# Mutations in an antibody Fv modelled against the chaperone NapD

Target, NapD: MNICGCLAHVAPDHTSAAARVMKGTPGVEIHAETEDGRFVVVVEDTPTRLASETIMDLHQIPGVISLTLTYHHFEDLADAHPQPDAPSPTTSRRPTQ

Starting Fv: VH: EVQLQQSGPELVKPGASVKMSCKASGYIFAFYSTHWVKQKPGQGLEWIGYIAELLGWTKYNEKFKGKATLTSDKSSSTAYMELSSLTSEDSAVYYCARGFALAYWGQGTLVTVSA VL: DIVMTQSPATLSVTPGDRVSLSCRASQSVDGDVHWYRQKSHESPRLLIKYGSTLASGIPSRFSGSGSGSDFTLSINSVEPEDVGVYYCQNSDDSSITFGSGTKLEIK

This is the structural model for those sequences.
């Protein structure tokens, strides 16, 4: 399952409308908003849509100036359930920002 | 499984400070925000503020500016709240929770300020 | 700040009743209203997010509706385990405001 941390920047006169679209989008959660229209957004895979596809949808929201992938984590869910005892070799390390 | 494990109860004197912790597990702490909520005995819920771990952004309820200080440590996946200049009005249970929809809550930390 | 007004303050019902709990915002808000139940001596639990979305693991007897300034939590058929205090919460401006709560009791 893909989990992406994104920094979105939205034009000041579009922030309320864009936030509403983001909050209504499956797989998307807002975790911070600044007064100048920047958002910290978490995007993860859903049963019907990949995080990468959802990120492309977020780019299309009116007023979105930029959407930067600041963090990407892939968790191998090959068992169709929570990670088994043999996770991906890279899961014990994560870049820090 | 997402879990928020809070530090144990505190019995403190007026004028002192207390620092409590909220240890996160089951998610990538750095992506998310931690909110703090006060509940006095037999009363409702009052939002204190949040810290967004990715860039260290904080926002406080105006009522708690100067009272509460929110920090975190990404390496230990732990959020902290410090309360200063304690009075009897600060006696409450303090919760941590994840995200603006507050989907996951800690078990609460009881603070008792006793003269 | 936005004030969230809940009514009634206390509601006493019989198991099987359909109930509705009201939450009114002091001004029009987007659908950033969430609902929680707090059982005695427990942390609050999210029931409904964004006005109408059922939270994970919450029974389908719970539903949320409303828009603008008026929001409703409905319980289709109250069960004894639903006893507790229900809070609404607004997060519309990246700040959080809770309602004063509605206590649900079983007769």
């Amino acid at each position: 399952m893909n989990i992406c941390g994104c920094l979105a920047h939205v034009a000041p006169d579009h922030t309320s409308a864009a936030a509403r679209v983001m909050k209504g989008t499956p797989g998307v959660e807002i975790h911070a908003e600044t007064e100048d229209g920047r958002f910290v957004v978490v995007v993860e895979d859903t049963p019907t849509r990949l995080a990468s596809e959802t990120i492309m949808d977020l780019h299309q929201i009116p007023g979105v100036i930029s959407l930067t992938l600041t963090y990407h984590h892939f968790e191998d869910l090959a068992d169709a359930h929570p990670q088994p005892d043999a996770p991906s070799p890279t899961t014990s390390r994560r870049p820090t920002q | 499984e997402v879990q928020l494990q809070q530090s144990g109860p505190e019995l403190v004197k007026p004028g002192a400070s207390v620092k409590m912790s909220c240890k996160a597990s089951g998610y990538i702490f750095a992506f998310y925000s931690t909110h703090w909520v006060k509940q006095k005995p037999g009363q409702g819920l009052e939002w204190i503020g949040y810290i967004a771990e990715l860039l260290g952004w904080t926002k406080y309820n105006e009522k708690f500016k100067g009272k509460a200080t929110l920090t975190s440590d990404k390496s230990s996946s732990t959020a902290y709240m410090e309360l200063s200049s304690l009075t009897s009005e600060d006696s409450a249970v303090y919760y941590c929770a994840r995200g603006f929809a507050l989907a996951y809550w800690g078990q609460g930390t009881l603070v008792t300020v006793s003269a | 700040d936005i004030v969230m007004t809940q009514s009634p303050a206390t509601l006493s019902v019989t198991p099987g009743d359909r109930v509705s709990l009201s939450c009114r915002a002091s001004q029009s808000v987007d659908g950033d209203v969430h609902w929680y139940r707090q059982k005695s001596h427990e942390s609050p639990r999210l029931l409904i997010k964004y006005g109408s979305t059922l939270a994970s693991g919450i029974p389908s007897r719970f539903s949320g509706s409303g828009s603008g300034s008026d929001f409703t939590l409905s319980i289709n058929s109250v069960e004894p385990e639903d006893v507790g205090v229900y809070y609404c919460q607004n997060s519309d401006d990246s700040s959080i405001t809770f309602g004063s709560g509605t206590k649900l009791e079983i007769k």

The site lay mainly on NapD strands carrying Ile3, Leu7, His31 to Thr34, Val40, Val42 and Thr70, which faced the heavy chain. The light chain reached Glu33 and the helix residues Arg20 and Lys23. All structures and effects came from comparing computed models, not from measurement.

H: and L: mark the antibody's heavy and light chains, each numbered sequentially, and unprefixed residues belong to NapD. Each mutant was compared with its parent, the best design up to that point.

## L:p.Ser91Trp

L:Ser91, in CDR-L3, only grazed Lys23. The mutant looked like a better binder in the model and became the parent. The tryptophan packed against Lys23 and Ile30, and this added nonpolar contact probably outweighed the loss of a hydrogen bond from L:Ser94 to Glu33.

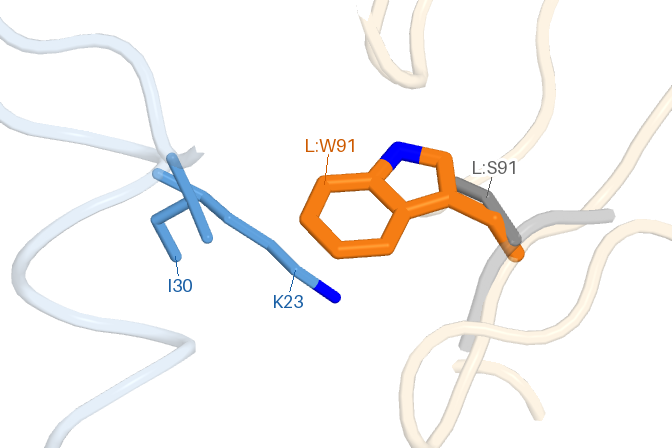
L:p.Ser91Trp beside Lys23 and Ile30, with the old side chain gray, the new one orange and target residues blue. The close-ups each come from a single predicted structure, whose polar contacts are dashed; the discussion ignores those that don't recur across predictions.

## H:p.Ile28Leu + H:p.Tyr32Asn

In CDR-H1, H:Ile28 packed on His73, and H:Tyr32 on His31 and Val42. The pair was predicted to weaken binding greatly. In a shifted pose, H:Leu28 met Tyr71, while H:Asn32 hydrogen-bonded to His31 but no longer reached Val42. Losing the aromatic ring may have mattered, though neither mutation was tested alone.

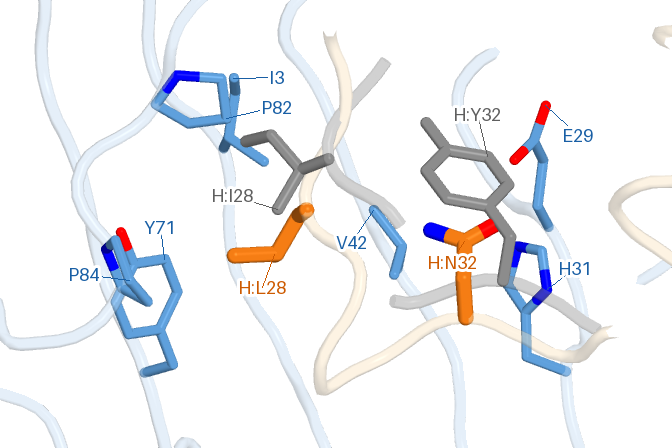
H:p.Ile28Leu + H:p.Tyr32Asn, with target residues including His31, Val42 and Tyr71.

## H:p.Tyr50Phe + L:p.Asp32Ile

H:Tyr50, in CDR-H2, packed on Ala32 and hydrogen-bonded to the Glu33 backbone. L:Asp32, in CDR-L1, formed a salt bridge with Lys23. After these mutations, NapD was expected to be bound far less well, and no reliable pose emerged. Removing the hydroxyl, the negative charge or both could have been responsible.

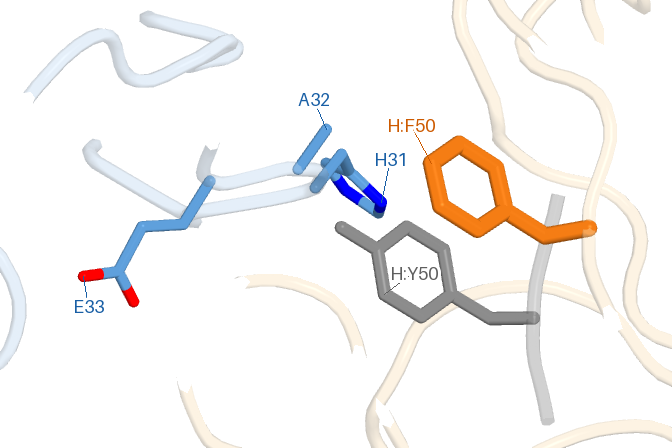
H:p.Tyr50Phe beside His31, Ala32 and Glu33.

## H:p.Leu54Pro + L:p.Asp30Ser

H:Leu54, in CDR-H2, lay against Val40 and Thr70, and L:Asp30, in CDR-L1, against Arg20. The mutant looked like a far worse binder in the model, which could not place it with confidence. Proline may have distorted the loop, and serine removed a charge complementary to Arg20.

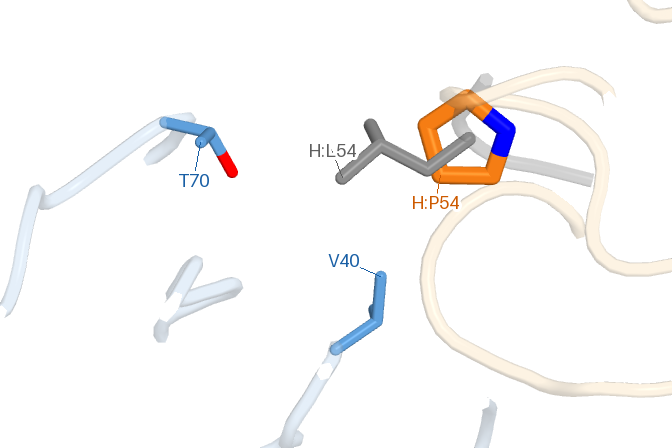
H:p.Leu54Pro, overlaid on the parent's pose, with Val40 and Thr70.

## L:p.Gly31Asn + L:p.Tyr50Gln

L:Gly31, in CDR-L1, had no steady contact, while L:Tyr50, in CDR-L2, packed on Lys23. The pair was predicted to improve binding, and both mutations were carried forward. The pose shifted, L:Gln50 hydrogen-bonded to the Lys23 backbone, and H:Ile28 gained Tyr71, although H:Ser33 lost a bond to the His31 backbone. The glutamine amide plausibly helped, but an indirect contribution from L:Asn31, which still lacked steady contact, could not be excluded.

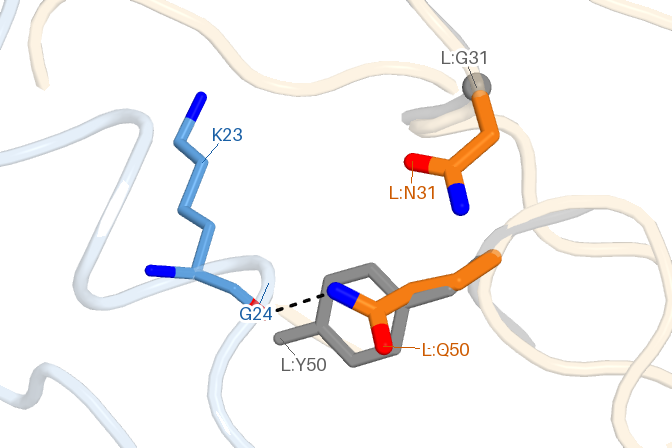
L:p.Gly31Asn + L:p.Tyr50Gln near Lys23 and Gly24, with the parent overlaid on the new pose.

## L:p.Gly51Ala

L:Gly51, in CDR-L2, made no lasting contact with NapD. With alanine there, the target was expected to be bound about as well as before, and the parent was retained. The pose moved, but the added methyl group found no steady partner, consistent with the neutral result.

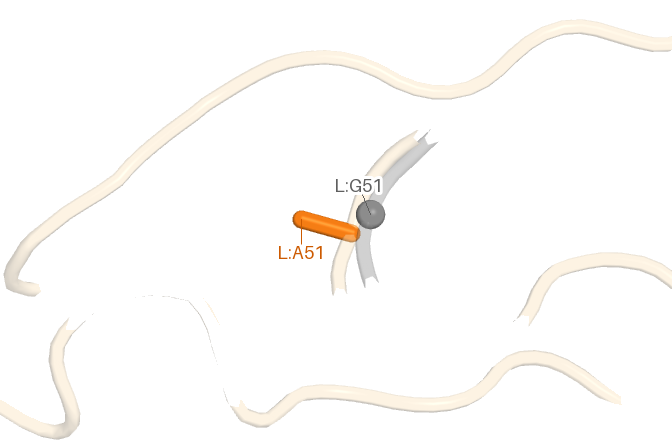
L:p.Gly51Ala, with no target residue near enough to be drawn.

## H:p.Ala52Val + L:p.Trp91Asp

H:Ala52, in CDR-H2, rested on Ala32. L:Trp91 packed on Lys23 and Ile30, and its backbone hydrogen-bonded to Lys23. The mutant appeared a much poorer binder in the prediction and had no dependable pose. Aspartate could not supply the ring's broad surface, and valine may have crowded Ala32.

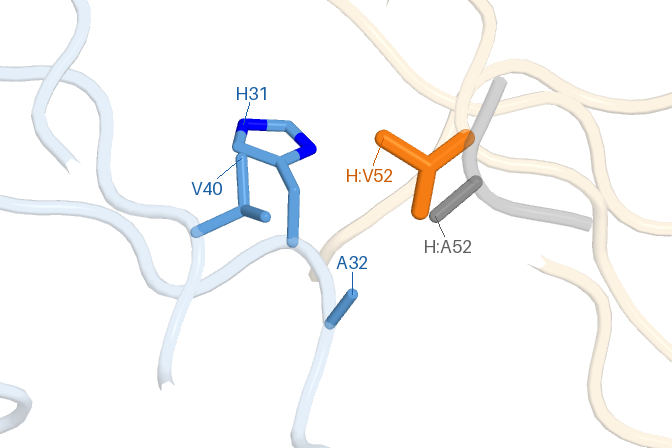
H:p.Ala52Val beside His31, Ala32 and Val40.

## H:p.Gly99Leu + L:p.Trp91Val

H:Gly99, in CDR-H3, brushed His31, and L:Trp91 lay on Lys23 and Ile30. These mutations sharply reduced predicted binding. H:Leu99 still only brushed His31, L:Val91 made no steady contact, and the shifted pose cost H:Ser33 its hydrogen bond to the His31 side chain. Valine was probably too short to replace tryptophan, though the leucine may also have disturbed its loop.

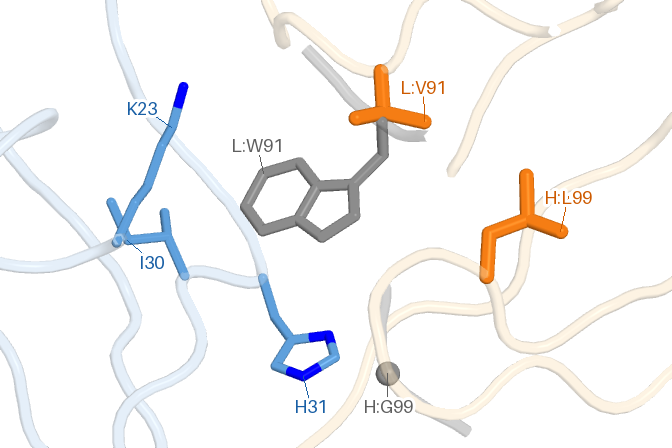
H:p.Gly99Leu + L:p.Trp91Val with Lys23, Ile30 and His31.

## H:p.Tyr32Leu

H:Tyr32 packed on His31 and Val42. After this single mutation, NapD was expected to be bound far more weakly. Leucine scarcely reached either residue, and the binder moved, losing hydrogen bonds from the H:Ser33 backbone to His31 and from H:Tyr50 to Glu33. Hydrophobicity alone seemed insufficient here, and the tyrosine's flat ring probably helped seat its neighbours.

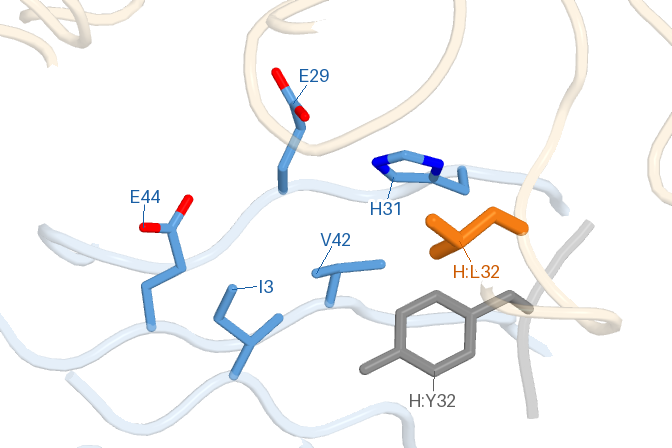
H:p.Tyr32Leu, with target residues including His31 and Val42.

## L:p.Trp91Asp + L:p.Asp93Leu

In CDR-L3, L:Trp91 contacted Lys23 and Ile30, while L:Asp93 sat close to the like-charged Glu33. The mutant looked like a far worse binder in the model. In a shifted pose, L:Leu93 packed on Ile30, Ala32 and Glu33, but L:Asp91 hardly met Lys23 despite its opposite charge. Loss of the tryptophan probably outweighed any benefit from the leucine.

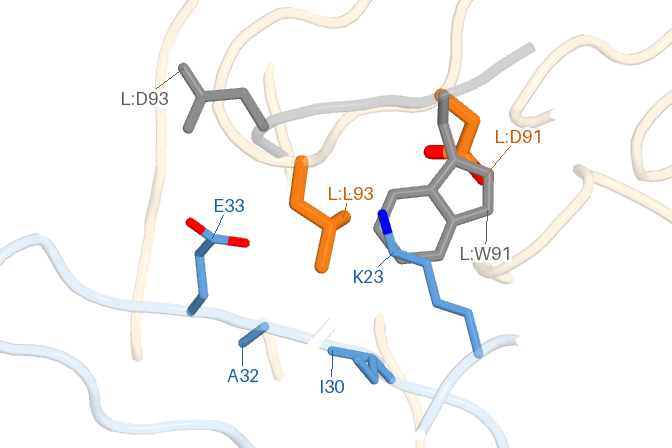
L:p.Trp91Asp + L:p.Asp93Leu with Lys23, Ile30, Ala32 and Glu33.

## H:p.Tyr50Arg + H:p.Gly99Leu

H:Tyr50 engaged Ala32 and the Glu33 backbone, and H:Gly99 lay at the edge of His31. The pair was predicted to impair binding severely, leaving no trustworthy pose. A flexible arginine may have fitted the strand poorly even with Glu33 nearby, or leucine may have strained CDR-H3.

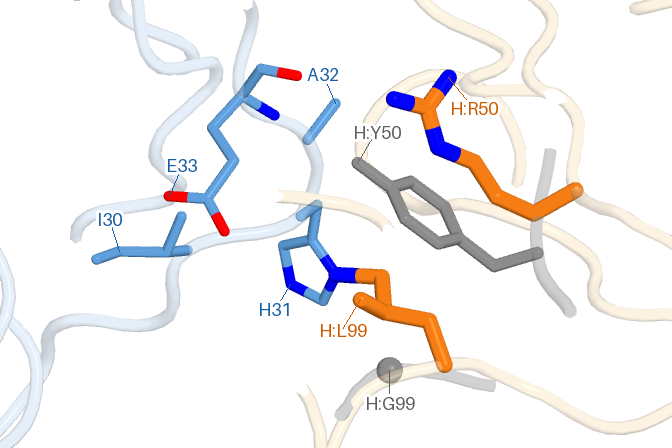
H:p.Tyr50Arg + H:p.Gly99Leu with Ile30, His31, Ala32 and Glu33.

## H:p.Leu55Ile + L:p.Asp93Leu

H:Leu55, in CDR-H2, packed on Val40, and L:Asp93 faced the negative charge of Glu33. After these mutations, NapD was expected to be bound better, and the mutant became the parent. The pose shifted, with H:Ile55 reaching Leu7 as well as Val40, and L:Leu93 packing on Ile30, Glu33 and Phe39. H:Ser33 regained its bond to the His31 backbone, while L:Trp91 lost Ile30. Relief of charge repulsion and wider nonpolar packing may both have contributed.

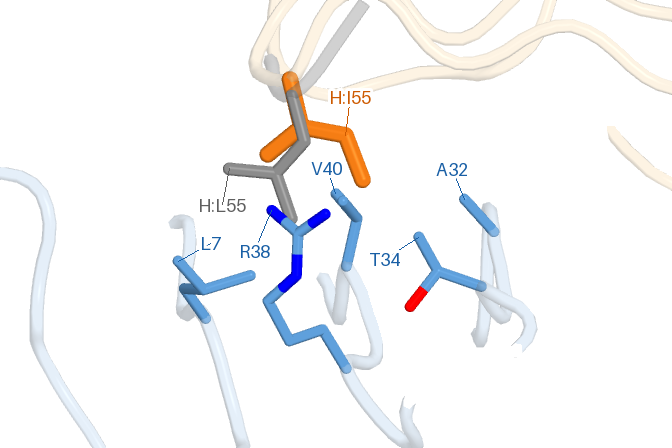
H:p.Leu55Ile near Leu7, Ala32, Thr34, Arg38 and Val40, with the parent overlaid on the new pose.

## H:p.Tyr27Phe + L:p.Leu93Met

H:Tyr27, in CDR-H1, had no steady contact, and L:Leu93 lay on Ile30, Glu33 and Phe39. The mutant looked neither better nor worse in the model and was not carried forward. H:Phe27 likewise had no steady partner. L:Met93 packed on Ala19 and Glu33 while L:Trp91 recovered Ile30, suggesting an even exchange of nonpolar contacts.

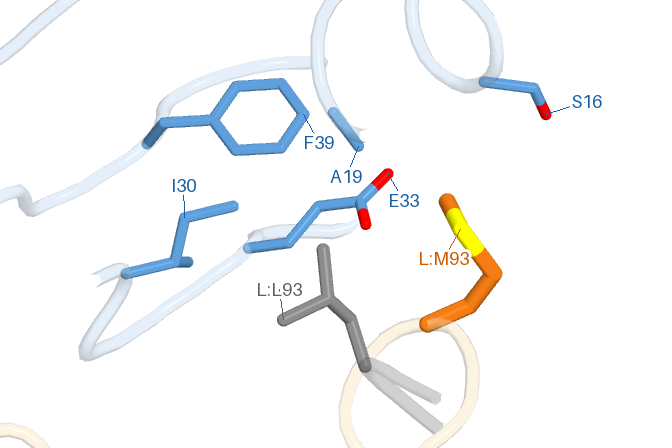
L:p.Leu93Met with Ser16, Ala19, Ile30, Glu33 and Phe39.

## H:p.Phe31Gly + H:p.Leu54Arg

H:Phe31, in CDR-H1, covered Ile3, Cys4 and Gly5, and H:Leu54 packed on Val40. The pair caused a large fall in predicted binding, and the pose could not be established. Deleting a ring and bringing a charge toward Val40 probably both suited this nonpolar surface poorly.

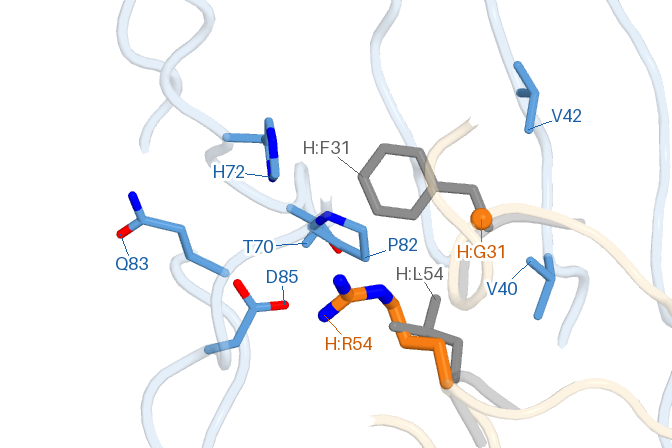
H:p.Phe31Gly + H:p.Leu54Arg, overlaid on the parent's pose, with target residues including Val40, Val42 and Thr70.

## H:p.Phe29Val + H:p.Phe100Trp

H:Phe29, in CDR-H1, made no steady contact, while H:Phe100, in CDR-H3, packed on His31. With both replaced, NapD was expected to be bound far less well. H:Trp100 lay on Val28 and Glu29 instead, and the shifted pose broke the L:Asp30 salt bridge to Arg20 and the packing of L:Trp91 on Lys23. The larger ring may have displaced the binder, or H:Val29, still without steady contact, may have loosened its loop.

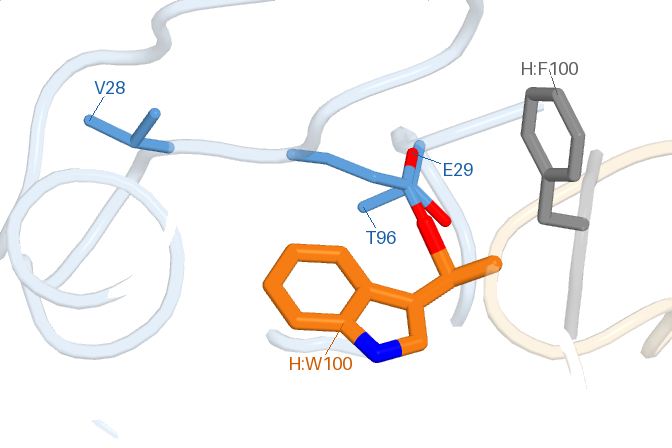
H:p.Phe100Trp with Val28, Glu29 and Thr96, and the parent overlaid on the new pose.

## H:p.Tyr32Val + H:p.Tyr50Lys

H:Tyr32 lay on His31 and Val42, and H:Tyr50 engaged Ala32 and the Glu33 backbone. The mutant appeared a much weaker binder in the prediction. H:Val32 packed on His31 and Val40, and H:Lys50 hydrogen-bonded to the His31 backbone, but the binder moved and H:Phe31 lost Cys4 and Gly5. The new contacts apparently did not make up for the tyrosines.

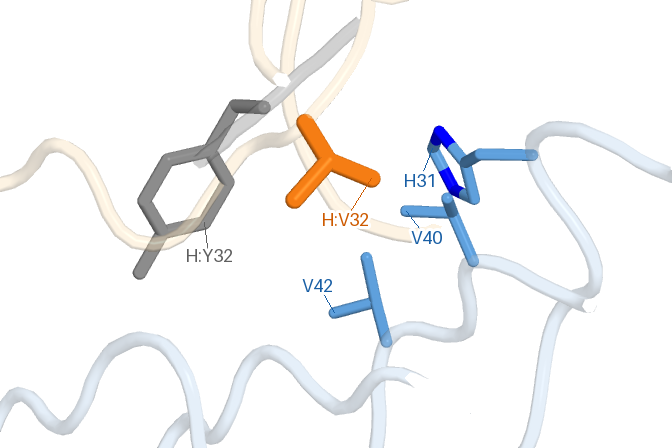
H:p.Tyr32Val with His31, Val40 and Val42, and the parent overlaid on the new pose.

## H:p.Ile28Pro + H:p.Trp57Thr

H:Ile28 touched His72. H:Trp57, in CDR-H2, packed on Thr34 and Glu35 and hydrogen-bonded to the Glu33 backbone. The pair left predicted binding about the same, and the parent was kept. H:Pro28 met Tyr71, and H:Thr57 only skimmed Ala32 to Thr34. H:Ile55 gained Ala32 and Thr34, perhaps compensating, but the contacts did not fully explain why losing the tryptophan cost so little.

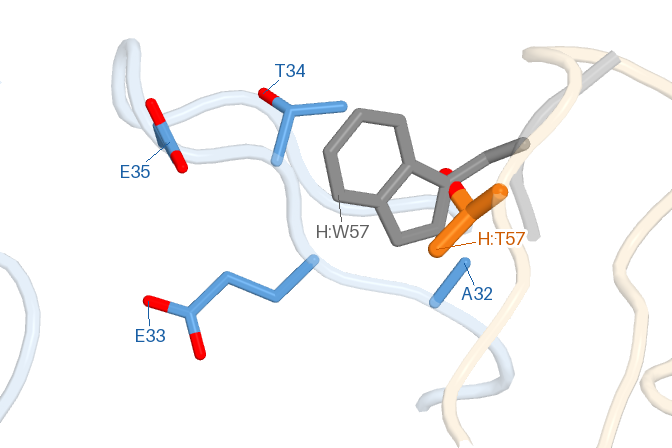
H:p.Trp57Thr with Ala32, Glu33, Thr34 and Glu35.

## Final design

The best design carried H:p.Leu55Ile + L:p.Gly31Asn + L:p.Tyr50Gln + L:p.Ser91Trp + L:p.Asp93Leu. It was predicted to bind far better than the starting Fv, with a confidently modelled interface.

Final Fv: VH: EVQLQQSGPELVKPGASVKMSCKASGYIFAFYSTHWVKQKPGQGLEWIGYIAELIGWTKYNEKFKGKATLTSDKSSSTAYMELSSLTSEDSAVYYCARGFALAYWGQGTLVTVSA VL: DIVMTQSPATLSVTPGDRVSLSCRASQSVDNDVHWYRQKSHESPRLLIKQGSTLASGIPSRFSGSGSGSDFTLSINSVEPEDVGVYYCQNWDLSSITFGSGTKLEIK

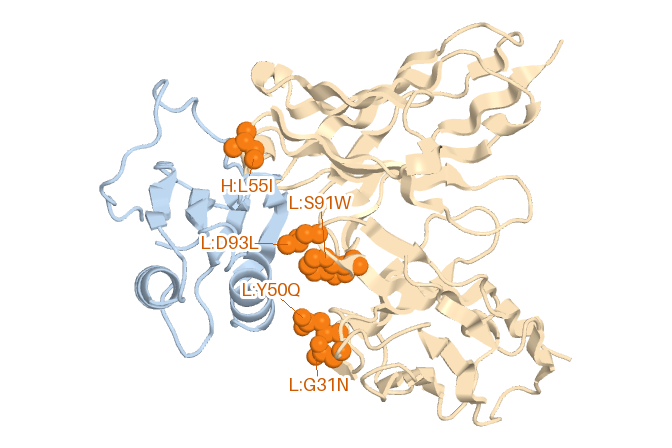
The final complex, with NapD pale blue, the Fv pale orange and side chains that differ from the start as orange spheres.

## What the predictions favored against NapD

The predictions favored aromatic and hydrogen-bonding residues around His31 to Glu33: H:Tyr32 on His31 and Val42, H:Phe100 on His31, H:Ser33 bonded to His31, and H:Tyr50 bonded to the Glu33 backbone. Nonpolar side chains suited the adjoining strands, with H:Phe31 over Ile3 to Gly5, H:Leu54 on Val40, and H:Ile55 on Leu7 and Val40.

At the helix, the models favored a large ring against Lys23, supplied by L:Trp91, and retained L:Asp30 and L:Asp32 opposite Arg20 and Lys23. Glutamine at L:50 accompanied a gain, although its bond to Lys23 did not persist in the final model. Near Glu33, L:93 appeared better served by leucine or methionine than by aspartate. H:27, H:28, H:57 and L:51 tolerated the substitutions in the neutral mutants.

The predictions argued against smaller side chains at H:32 or L:91, replacing H:Tyr50, proline or arginine at H:54, and leucine at H:99. The firmest evidence concerned H:Tyr32 and L:Trp91, each isolated by a single mutation, whereas the remaining warnings rested on pairs.